A leucine sits at the end of a helix in YflH, an uncharacterized protein from Bacillus subtilis, and it keeps striking company: it is a greasy residue directly after two charged lysines. YflH is our target, and the binder is an antibody Fv.

The target sequence is: MNRDQEKIQIENEMNAMHGTIKEDILKDFEEFKGYLKKQVNRGKKLGLDDGKLVKSAAILGDYLAKHEEPQNGEEMLLQELWSVADEDEKEHLAQLLVKLVDKQ

The starting design is: VH: QVQLVQSGAEVKKPGSSVKVSCKASGYTFPINLISWVRQAPGQGLEYLGYIVLHYGTTNYNDKFKGRVTITADKSTSTAYMELSSLRSEDTAVYYCARLTDSDSEDSKAVWGQGTMVTVSS VL: DVVMTQSPLSLPVTLGQPASISCRSSQSLLDSNGDTDLYWFQQRPGQSPRRLIYKVSNRDSGVPDRFSGSGSGTDFTLKISRVEAEDVGVYYCMQFLNRTYTFGQGTKLEIK

Folding the sequences together gives this model.
Amino acid sequence: MNRDQEKIQIENEMNAMHGTIKEDILKDFEEFKGYLKKQVNRGKKLGLDDGKLVKSAAILGDYLAKHEEPQNGEEMLLQELWSVADEDEKEHLAQLLVKLVDKQ
Amino acid sequence: QVQLVQSGAEVKKPGSSVKVSCKASGYTFPINLISWVRQAPGQGLEYLGYIVLHYGTTNYNDKFKGRVTITADKSTSTAYMELSSLRSEDTAVYYCARLTDSDSEDSKAVWGQGTMVTVSS
Amino acid sequence: DVVMTQSPLSLPVTLGQPASISCRSSQSLLDSNGDTDLYWFQQRPGQSPRRLIYKVSNRDSGVPDRFSGSGSGTDFTLKISRVEAEDVGVYYCMQFLNRTYTFGQGTKLEIK
Repeated sequence: MNRDQEKIQIENEMNAMHGTIKEDILKDFEEFKGYLKKQVNRGKKLGLDDGKLVKSAAILGDYLAKHEEPQNGEEMLLQELWSVADEDEKEHLAQLLVKLVDKQ
Repeated sequence: QVQLVQSGAEVKKPGSSVKVSCKASGYTFPINLISWVRQAPGQGLEYLGYIVLHYGTTNYNDKFKGRVTITADKSTSTAYMELSSLRSEDTAVYYCARLTDSDSEDSKAVWGQGTMVTVSS
Repeated sequence: DVVMTQSPLSLPVTLGQPASISCRSSQSLLDSNGDTDLYWFQQRPGQSPRRLIYKVSNRDSGVPDRFSGSGSGTDFTLKISRVEAEDVGVYYCMQFLNRTYTFGQGTKLEIK
């Protein structure tokens, strides 16, 4: 219930994001990691715990897998892994992505 | 673009409560922080608190803790600020705003138009 | 809590002359990410505030280049290289450290 509401809100916001900004984020994996790192740092600064950060990354992953074409091999790999993952595996993959960008 | 539209002016009696709404439109992702700031007539700006819309995480200025409650309706992208036990010194224009982390178009700082709240007998 | 102190509080300026507004914090505004969350806002008479400068020295889109911000640690400055009539208003510095905003008292800029 609350997860579905968060998903709808994130989808609306991603769909409303200016296409040029979205294209810059997805054009290569270093830009994608930079964007994710920026959002993780912002969430931490605002007092979000690791659980909330991971949940949001998983919701973002579901959105990207459904609505965006991968623009490089790294995004394609992530999309393929996401497509075979169950909900627990998606959460762990999201956790790994958050840890990856948090290490710098 | 991002726009914050607030509810209309209110006149209240001491001891009552007021609830001001702030509807966001335009692009914010993934962390949408709505802050509340007030300005008494002829005075400076004073922070009340914020809410992160997606998560409901709040933070309050300790001066107002216990009297201010900030909530959100994520489905309508609307934040609410409720101030209870009103006193005459609470007479002010109340603003909602996105104040920080504006280094791109999707993080641009925006202020609502303000809501005048008058507390009088 | 972090206290923000502005000086001067009143700033009469002749058109075309420079203006300088000081803002001092009670503690360093450098956060653990290496950011310095010091912001400048302008409030023209009868209007909502608008942001001029974010993170010490970065101008918002549409802000004229006659506005510049500088400083570090606890001492910050907003400069207007040549004051124009539209610059009349109150200027506020603001910090965002430890999830709490604090504004300076405001500097009222007037044309004399």

Binder residues are marked VH or VL, and unmarked residues belong to the target. Numbering is sequential along each chain and follows no antibody scheme. All structures and binding effects here come from computation, not experiment. Each trial is compared with the baseline, the best design so far, which at the outset has no reliable placement on the target.

Is VH P30Y bad news for binding? No, the prediction is neutral. A rigid proline in CDR-H1 gives way to a large aromatic side chain, but neither version settles convincingly on the target, so there are no trustworthy contacts to compare. The edit is dropped.

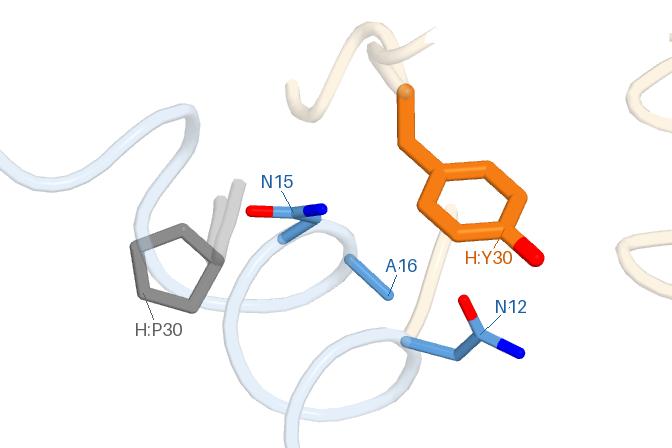
VH P30Y near target Asn12, Asn15 and Ala16, with the old binder laid onto the new pose, the old side chain gray, the new one orange and target residues blue. Here and below, any dashes link polar atoms that lie close in one sampled model; the description keeps to bonds found in a majority of the models.

Does VL N98Y hurt or help binding? Neither, as modelled. Trading a small amide for a phenol ring gives CDR-L3 more surface to offer, yet the binder's placement remains uncertain. The baseline stays.

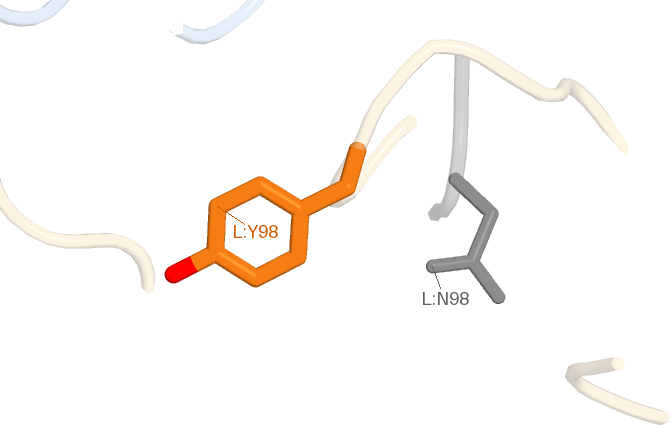
VL N98Y, with no target residue close enough to draw.

Would VH V52I disrupt binding? No, predicted binding looks undisturbed. Isoleucine adds one carbon to a branched hydrophobic side chain in CDR-H2. That alone does not establish a dependable pose, and the edit is set aside.

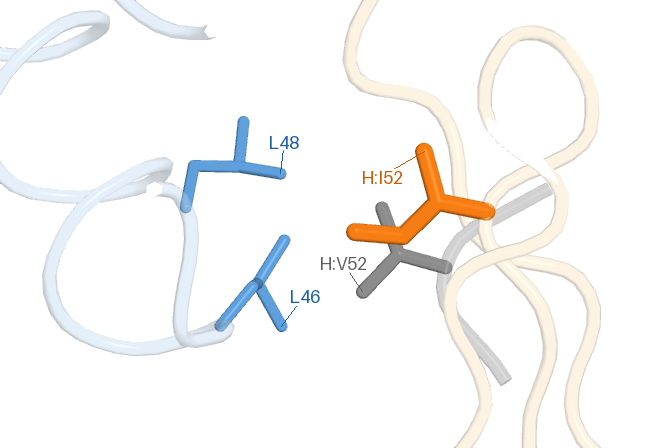
VH V52I beside target Leu46 and Leu48.

Is VH P30T a neutral change? No, it is predicted to be detrimental, and proline stays. With neither design reliably docked, contacts cannot explain why. Lost proline rigidity is an incomplete explanation too, since tyrosine is tolerated at the same CDR-H1 position.

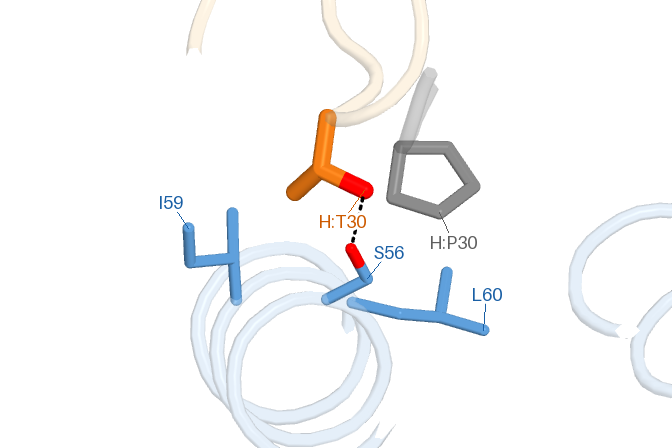
VH P30T near target Ser56, Ile59 and Leu60, with the old binder laid onto the new pose.

Does VH V52I + VH Y55F make a better or a worse binder? A better one, by prediction, and the pair enters the baseline. A credible pose now appears, with both CDR-H2 residues at the interface. VH Ile52 rests against Leu46 and Leu48, while VH Phe55 lies against Leu48, Lys52, Lys55 and Ser56.

Removing tyrosine's hydroxyl plausibly suits a surface made largely of leucine and the hydrocarbon stems of lysines. VH V52I is neutral alone, but VH Y55F has no separate test, so we cannot tell whether the phenylalanine suffices or needs its partner.

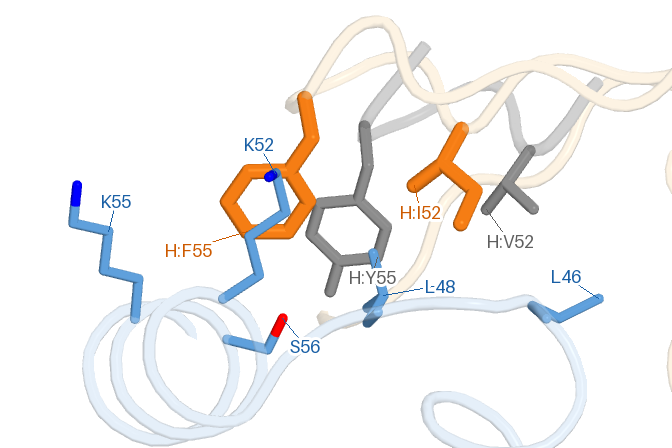
VH V52I + VH Y55F with target Leu46, Leu48, Lys52, Lys55 and Ser56.

Does VH Y27S + VL D31K spell trouble? Yes, predicted binding suffers, and the pair is discarded. In the baseline, VL Asp31 of CDR-L1 forms a salt bridge with Lys45, while VH Tyr27 of CDR-H1 has no consistent contact. After the edits, the pose becomes unreliable. Facing one lysine with another could cause repulsion, though losing the aromatic ring may also matter.

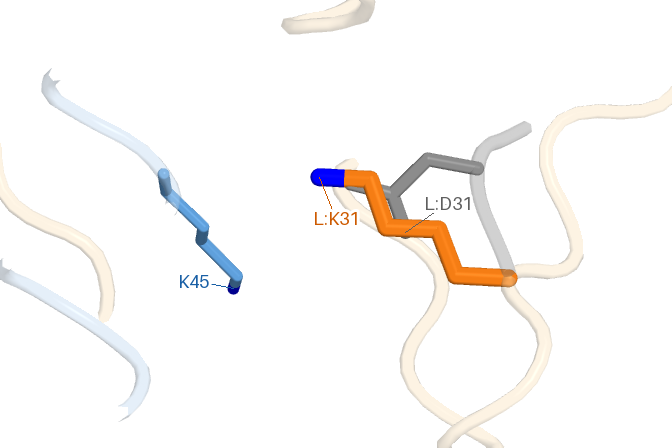
VL D31K beside target Lys45.

Does VH F29Y + VL R99Y help or hurt? Neither, according to the prediction. In CDR-H1, VH Phe29 touches Ile59 and Tyr63, whereas its replacement touches Leu60 and Tyr63. In CDR-L3, VL Tyr99 preserves the arginine's hydrogen bond to the Lys44 backbone and leans on Lys45 and Leu46 instead of Leu46 and Gly47.

The binder shifts, gaining a hydrogen bond from VH Asp106 to Tyr63 and losing a salt bridge from VL Asp35 to Lys45. Such trades may cancel out. Neither edit is kept.

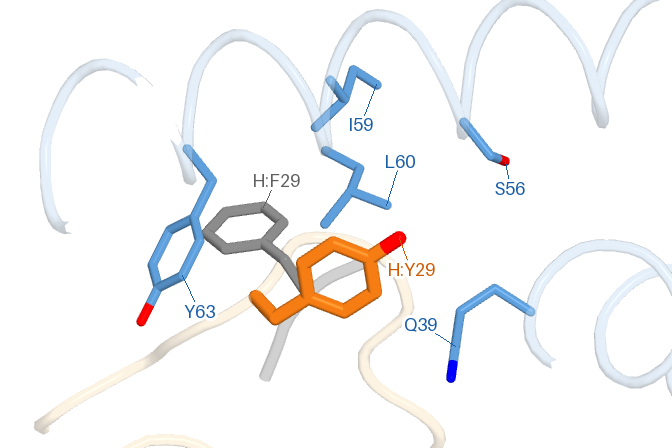
VH F29Y among target Gln39, Ser56, Ile59, Leu60 and Tyr63.

Would VL N98Y disrupt binding on the present baseline? No, computed binding is about the same. Neither side chain holds a steady contact with the target. The pose does move: VH Thr28 gains a hydrogen bond to Tyr63, and VH Phe29 leaves Ile59 and Tyr63 for Tyr35. The rearrangement brings no clear advantage, so the baseline stands.

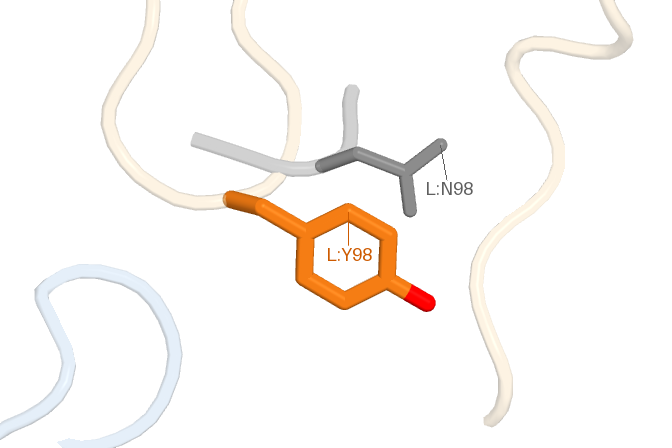
VL N98Y, with no target residue within drawing distance.

Is VH F29W neutral as far as binding goes? Yes, it is predicted to be. In place of phenylalanine's contacts with Ile59 and Tyr63, the larger ring reaches Met17, Leu36, Gln39, Ser56, Ala57 and Leu60, and hydrogen bonds to the Ser56 backbone.

Meanwhile, VH Tyr50 loses its hydrogen bond to the Leu46 backbone, and VH Phe55 leaves Lys55. A richer fit at one position seems to be paid for elsewhere, and phenylalanine stays.

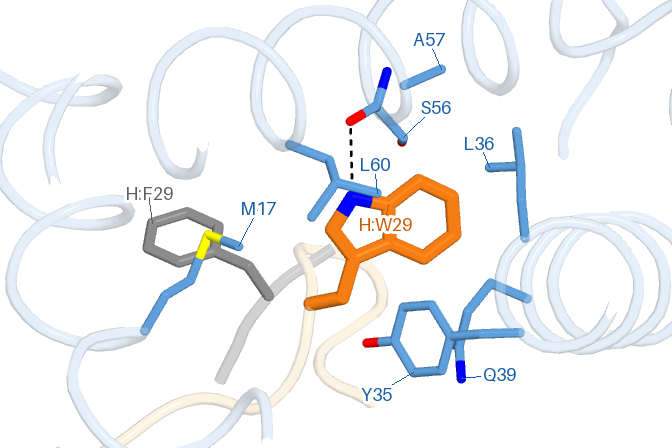
VH F29W among target Met17, Tyr35, Leu36, Gln39, Ser56, Ala57 and Leu60, with the old binder laid onto the new pose.

Is the binder better or worse with VL D37S + VL V56I? Neither; it stays comparable in the model. VL Asp37 in CDR-L1 forms a salt bridge with Lys45, which serine only grazes. VL position 56, in CDR-L2, has no lasting contact before or after.

The bridge from VL Asp31 to Lys45 also disappears, while the backbones of VH Gly26 and VH Tyr27 gain hydrogen bonds to Thr20. Those salt bridges therefore appear replaceable when other contacts form. The pair is not carried forward.

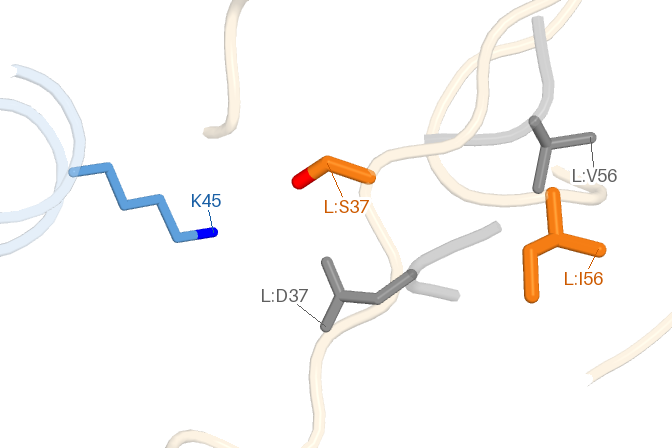
VL D37S + VL V56I, shown with target Lys45.

Is VL R99Y by itself bad news? Probably: predicted binding seems to fall, and arginine stays. Tyrosine retains the hydrogen bond to the Lys44 backbone and the contacts with Leu46 and Gly47, and adds packing against Lys44 and Lys45. However, the pose shifts, and CDR-H1 changes partners, with VH Ile31 leaving Leu48 for Ser56 and VH Phe29 losing Ile59. Any cost may lie in that distant rearrangement.

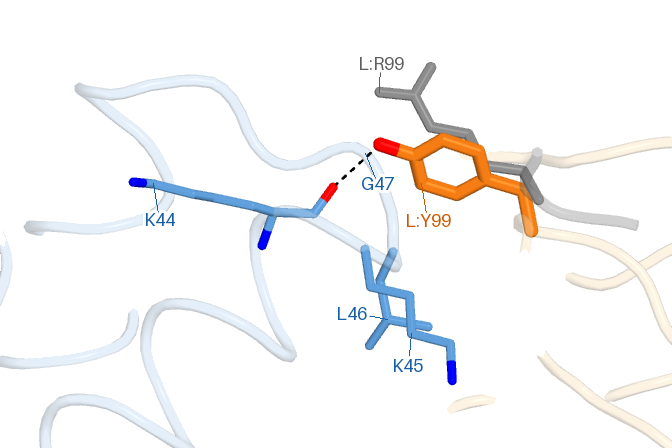
VL R99Y beside target Lys44, Lys45, Leu46 and Gly47.

Would you say VH I31N + VL D31W hurts or helps? It hurts predicted binding, and both edits are dropped. Beforehand, VH Ile31 in CDR-H1 nestles against Arg42 and Leu48, and VL Asp31 pairs with Lys45. Afterward, the binder cannot be placed with confidence. A polar amide may suit the leucine poorly, and a bulky tryptophan cannot supply the lost charge, but this trial does not separate the two effects.

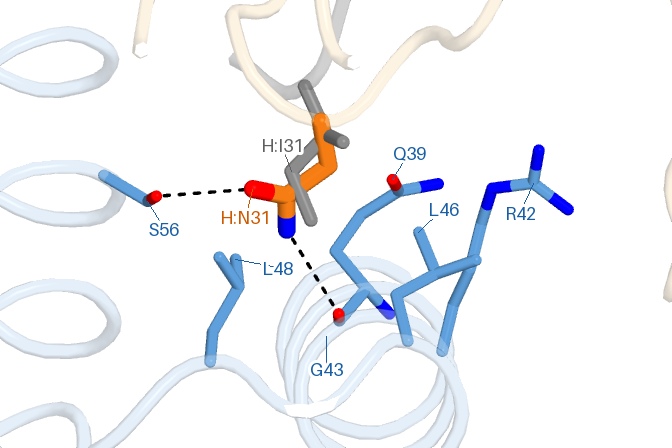
VH I31N among target Gln39, Arg42, Gly43, Leu46, Leu48 and Ser56.

Would VL R99E disrupt binding? No, modelled binding holds steady despite the charge reversal. Glutamate stays against Leu46 and hydrogen bonds to the backbone of Gly47 instead of Lys44. The pose moves as well, taking VH Phe29 from Ile59 and Tyr63 to Tyr35. Positive charge thus seems dispensable at VL position 99, but the baseline is unchanged.

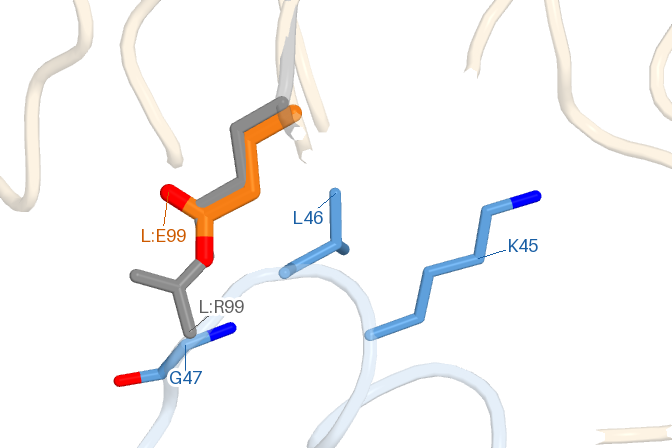
VL R99E near target Lys45, Leu46 and Gly47, with the old binder laid onto the new pose.

Is VH A109G a neutral change? No, it is predicted to be beneficial, and it joins the baseline. This CDR-H3 position makes no steady target contact as either alanine or glycine. Elsewhere, though, the backbone of VH Thr100 gains a hydrogen bond to Arg42, and VL Asn33 meets Asn41. Glycine takes less room and allows more backbone angles, so it may help indirectly by letting the loops settle against the target helix.

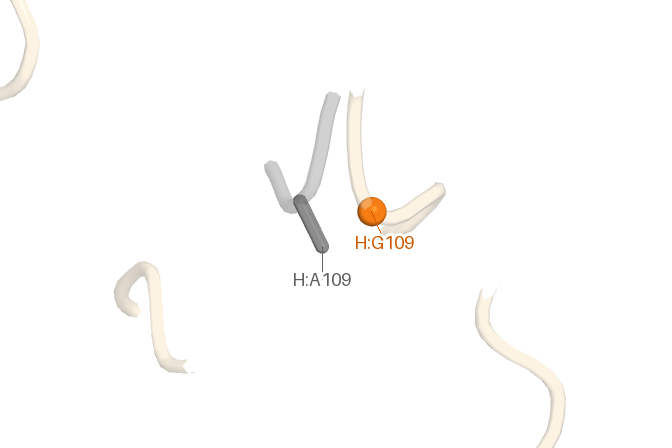
VH A109G, with the old binder laid onto the new pose and no target residue near enough to draw.

Does VL N98Y + VL R99K give a better or a worse binder? A worse one, as computed, so the pair is left behind. VL position 98 still finds no stable partner, and VL Lys99 keeps the arginine's contact with Leu46 but loses Gly47. The pose shifts, breaking the hydrogen bond from VH Tyr50 to the Leu46 backbone. The earlier neutral results for VL N98Y cast suspicion on the lysine, although they come from different baselines and the combination could be responsible.

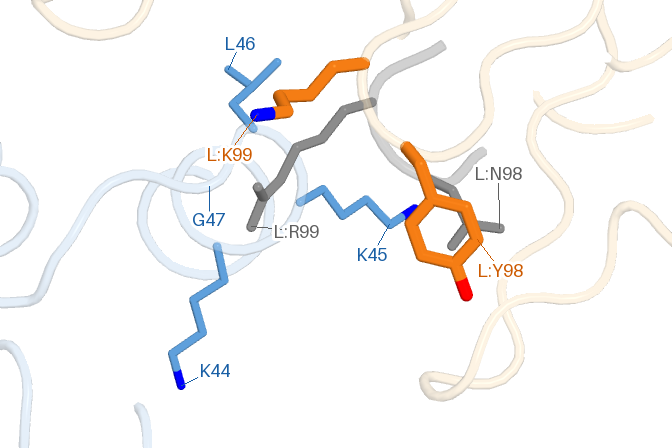
VL N98Y + VL R99K with target Lys44, Lys45, Leu46 and Gly47.

Is VH S104T bad news for binding? No, the predicted effect is neutral. This CDR-H3 residue brushes Lys22 as serine and Thr20 as threonine. VH Tyr27 gains contacts with Ala16 and Met17, but the links from VH Thr100 to Arg42 and from VL Asn33 to Asn41 vanish. It looks like an even exchange, and serine stays.

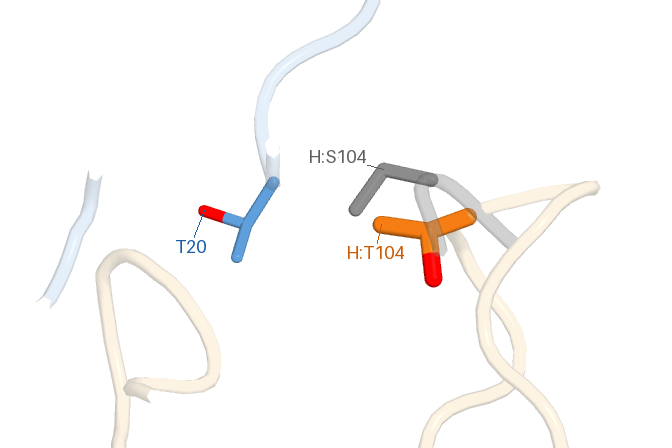
VH S104T beside target Thr20, with the old binder laid onto the new pose.

Does VH L33S + VL N98Y hurt or help? It helps predicted binding, and both edits enter the baseline. VH Leu33 in CDR-H1 presses against Leu46, whereas the smaller serine only skims Arg42 and Leu46. VL Tyr98 now lies against Lys45, where asparagine has no steady contact.

An aromatic ring is a good partner for lysine's long side chain, and trimming the leucine may make room for this arrangement. Since the serine is not tested alone, the credit belongs to the pair.

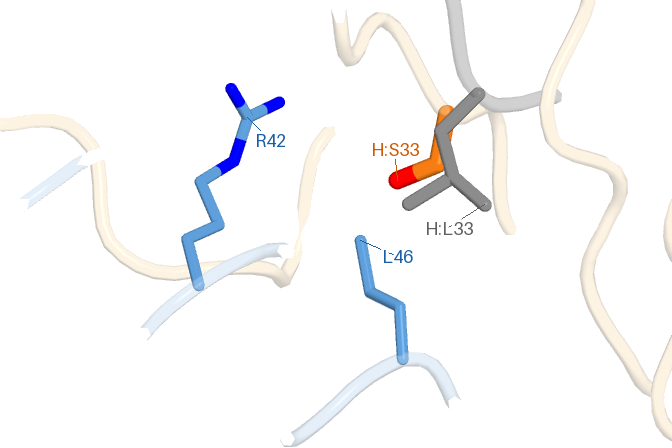
VH L33S near target Arg42 and Leu46.

Would VL Y101F disrupt binding? No, it slightly enhances predicted binding, and it is kept. Both rings make only glancing contact with Leu46 from CDR-L3. Shedding a hydroxyl near a leucine may be mildly favorable, but the contacts themselves do not explain the gain.

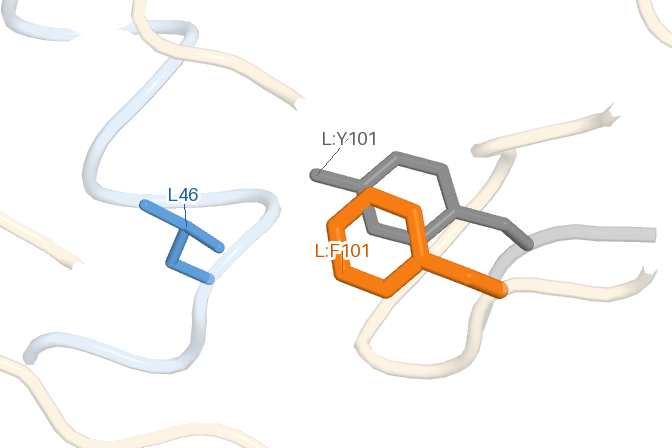
VL Y101F beside target Leu46.

The best design overall carries VH L33S + VH V52I + VH Y55F + VH A109G + VL N98Y + VL Y101F. It is predicted to be far better than the start, with moderate confidence in its modelled interface.

Its sequence is: VH: QVQLVQSGAEVKKPGSSVKVSCKASGYTFPINSISWVRQAPGQGLEYLGYIILHFGTTNYNDKFKGRVTITADKSTSTAYMELSSLRSEDTAVYYCARLTDSDSEDSKGVWGQGTMVTVSS VL: DVVMTQSPLSLPVTLGQPASISCRSSQSLLDSNGDTDLYWFQQRPGQSPRRLIYKVSNRDSGVPDRFSGSGSGTDFTLKISRVEAEDVGVYYCMQFLYRTFTFGQGTKLEIK

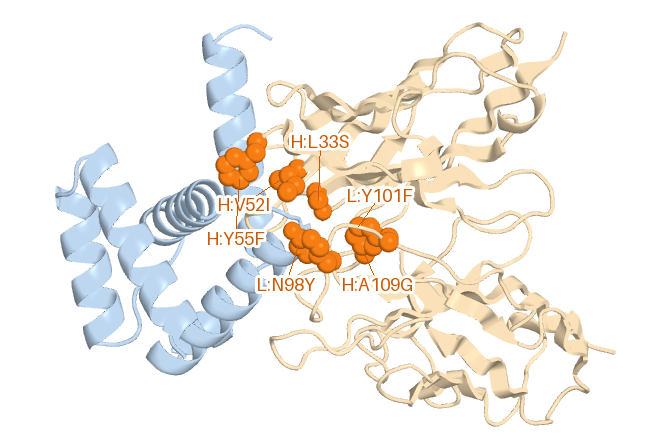
The whole final complex, with the target pale blue, the binder pale orange and side chains that differ from the start as orange spheres.

What does this target want from a binder? The predictions favor a hydrophobic cover for Leu46 and Leu48, built from VH Ile31, VH Ile52 and VH Phe55, with VH Tyr50 adding a hydrogen bond to the Leu46 backbone. Around Lys45 they favor acids and aromatic rings: VL Asp31 and VL Asp37 supply salt bridges, while VL Phe96 and VL Tyr98 supply packing. VH Tyr27 and VH Phe29 extend the interface to the patch around Met17, and larger aromatics at VH position 29 bring no evident gain. From CDR-H3, the VH Thr100 backbone bonds to Arg42 and the acidic VH Glu105 pairs with Lys22.

The predictions also favor small residues in supporting places, namely VH Gly109 and, together with VL Tyr98, VH Ser33, and they lean slightly toward phenylalanine at VL position 101. They argue for caution with lysine or tryptophan at VL position 31, asparagine at VH position 31, serine at VH position 27 and lysine at VL position 99, though each is tested only in a pair. Threonine at VH position 30 is disfavored in the starting design, and tyrosine alone at VL position 99 is probably best avoided. Extra contacts at a single position are a poor guide here, so judge each edit by what happens across the whole modelled interface.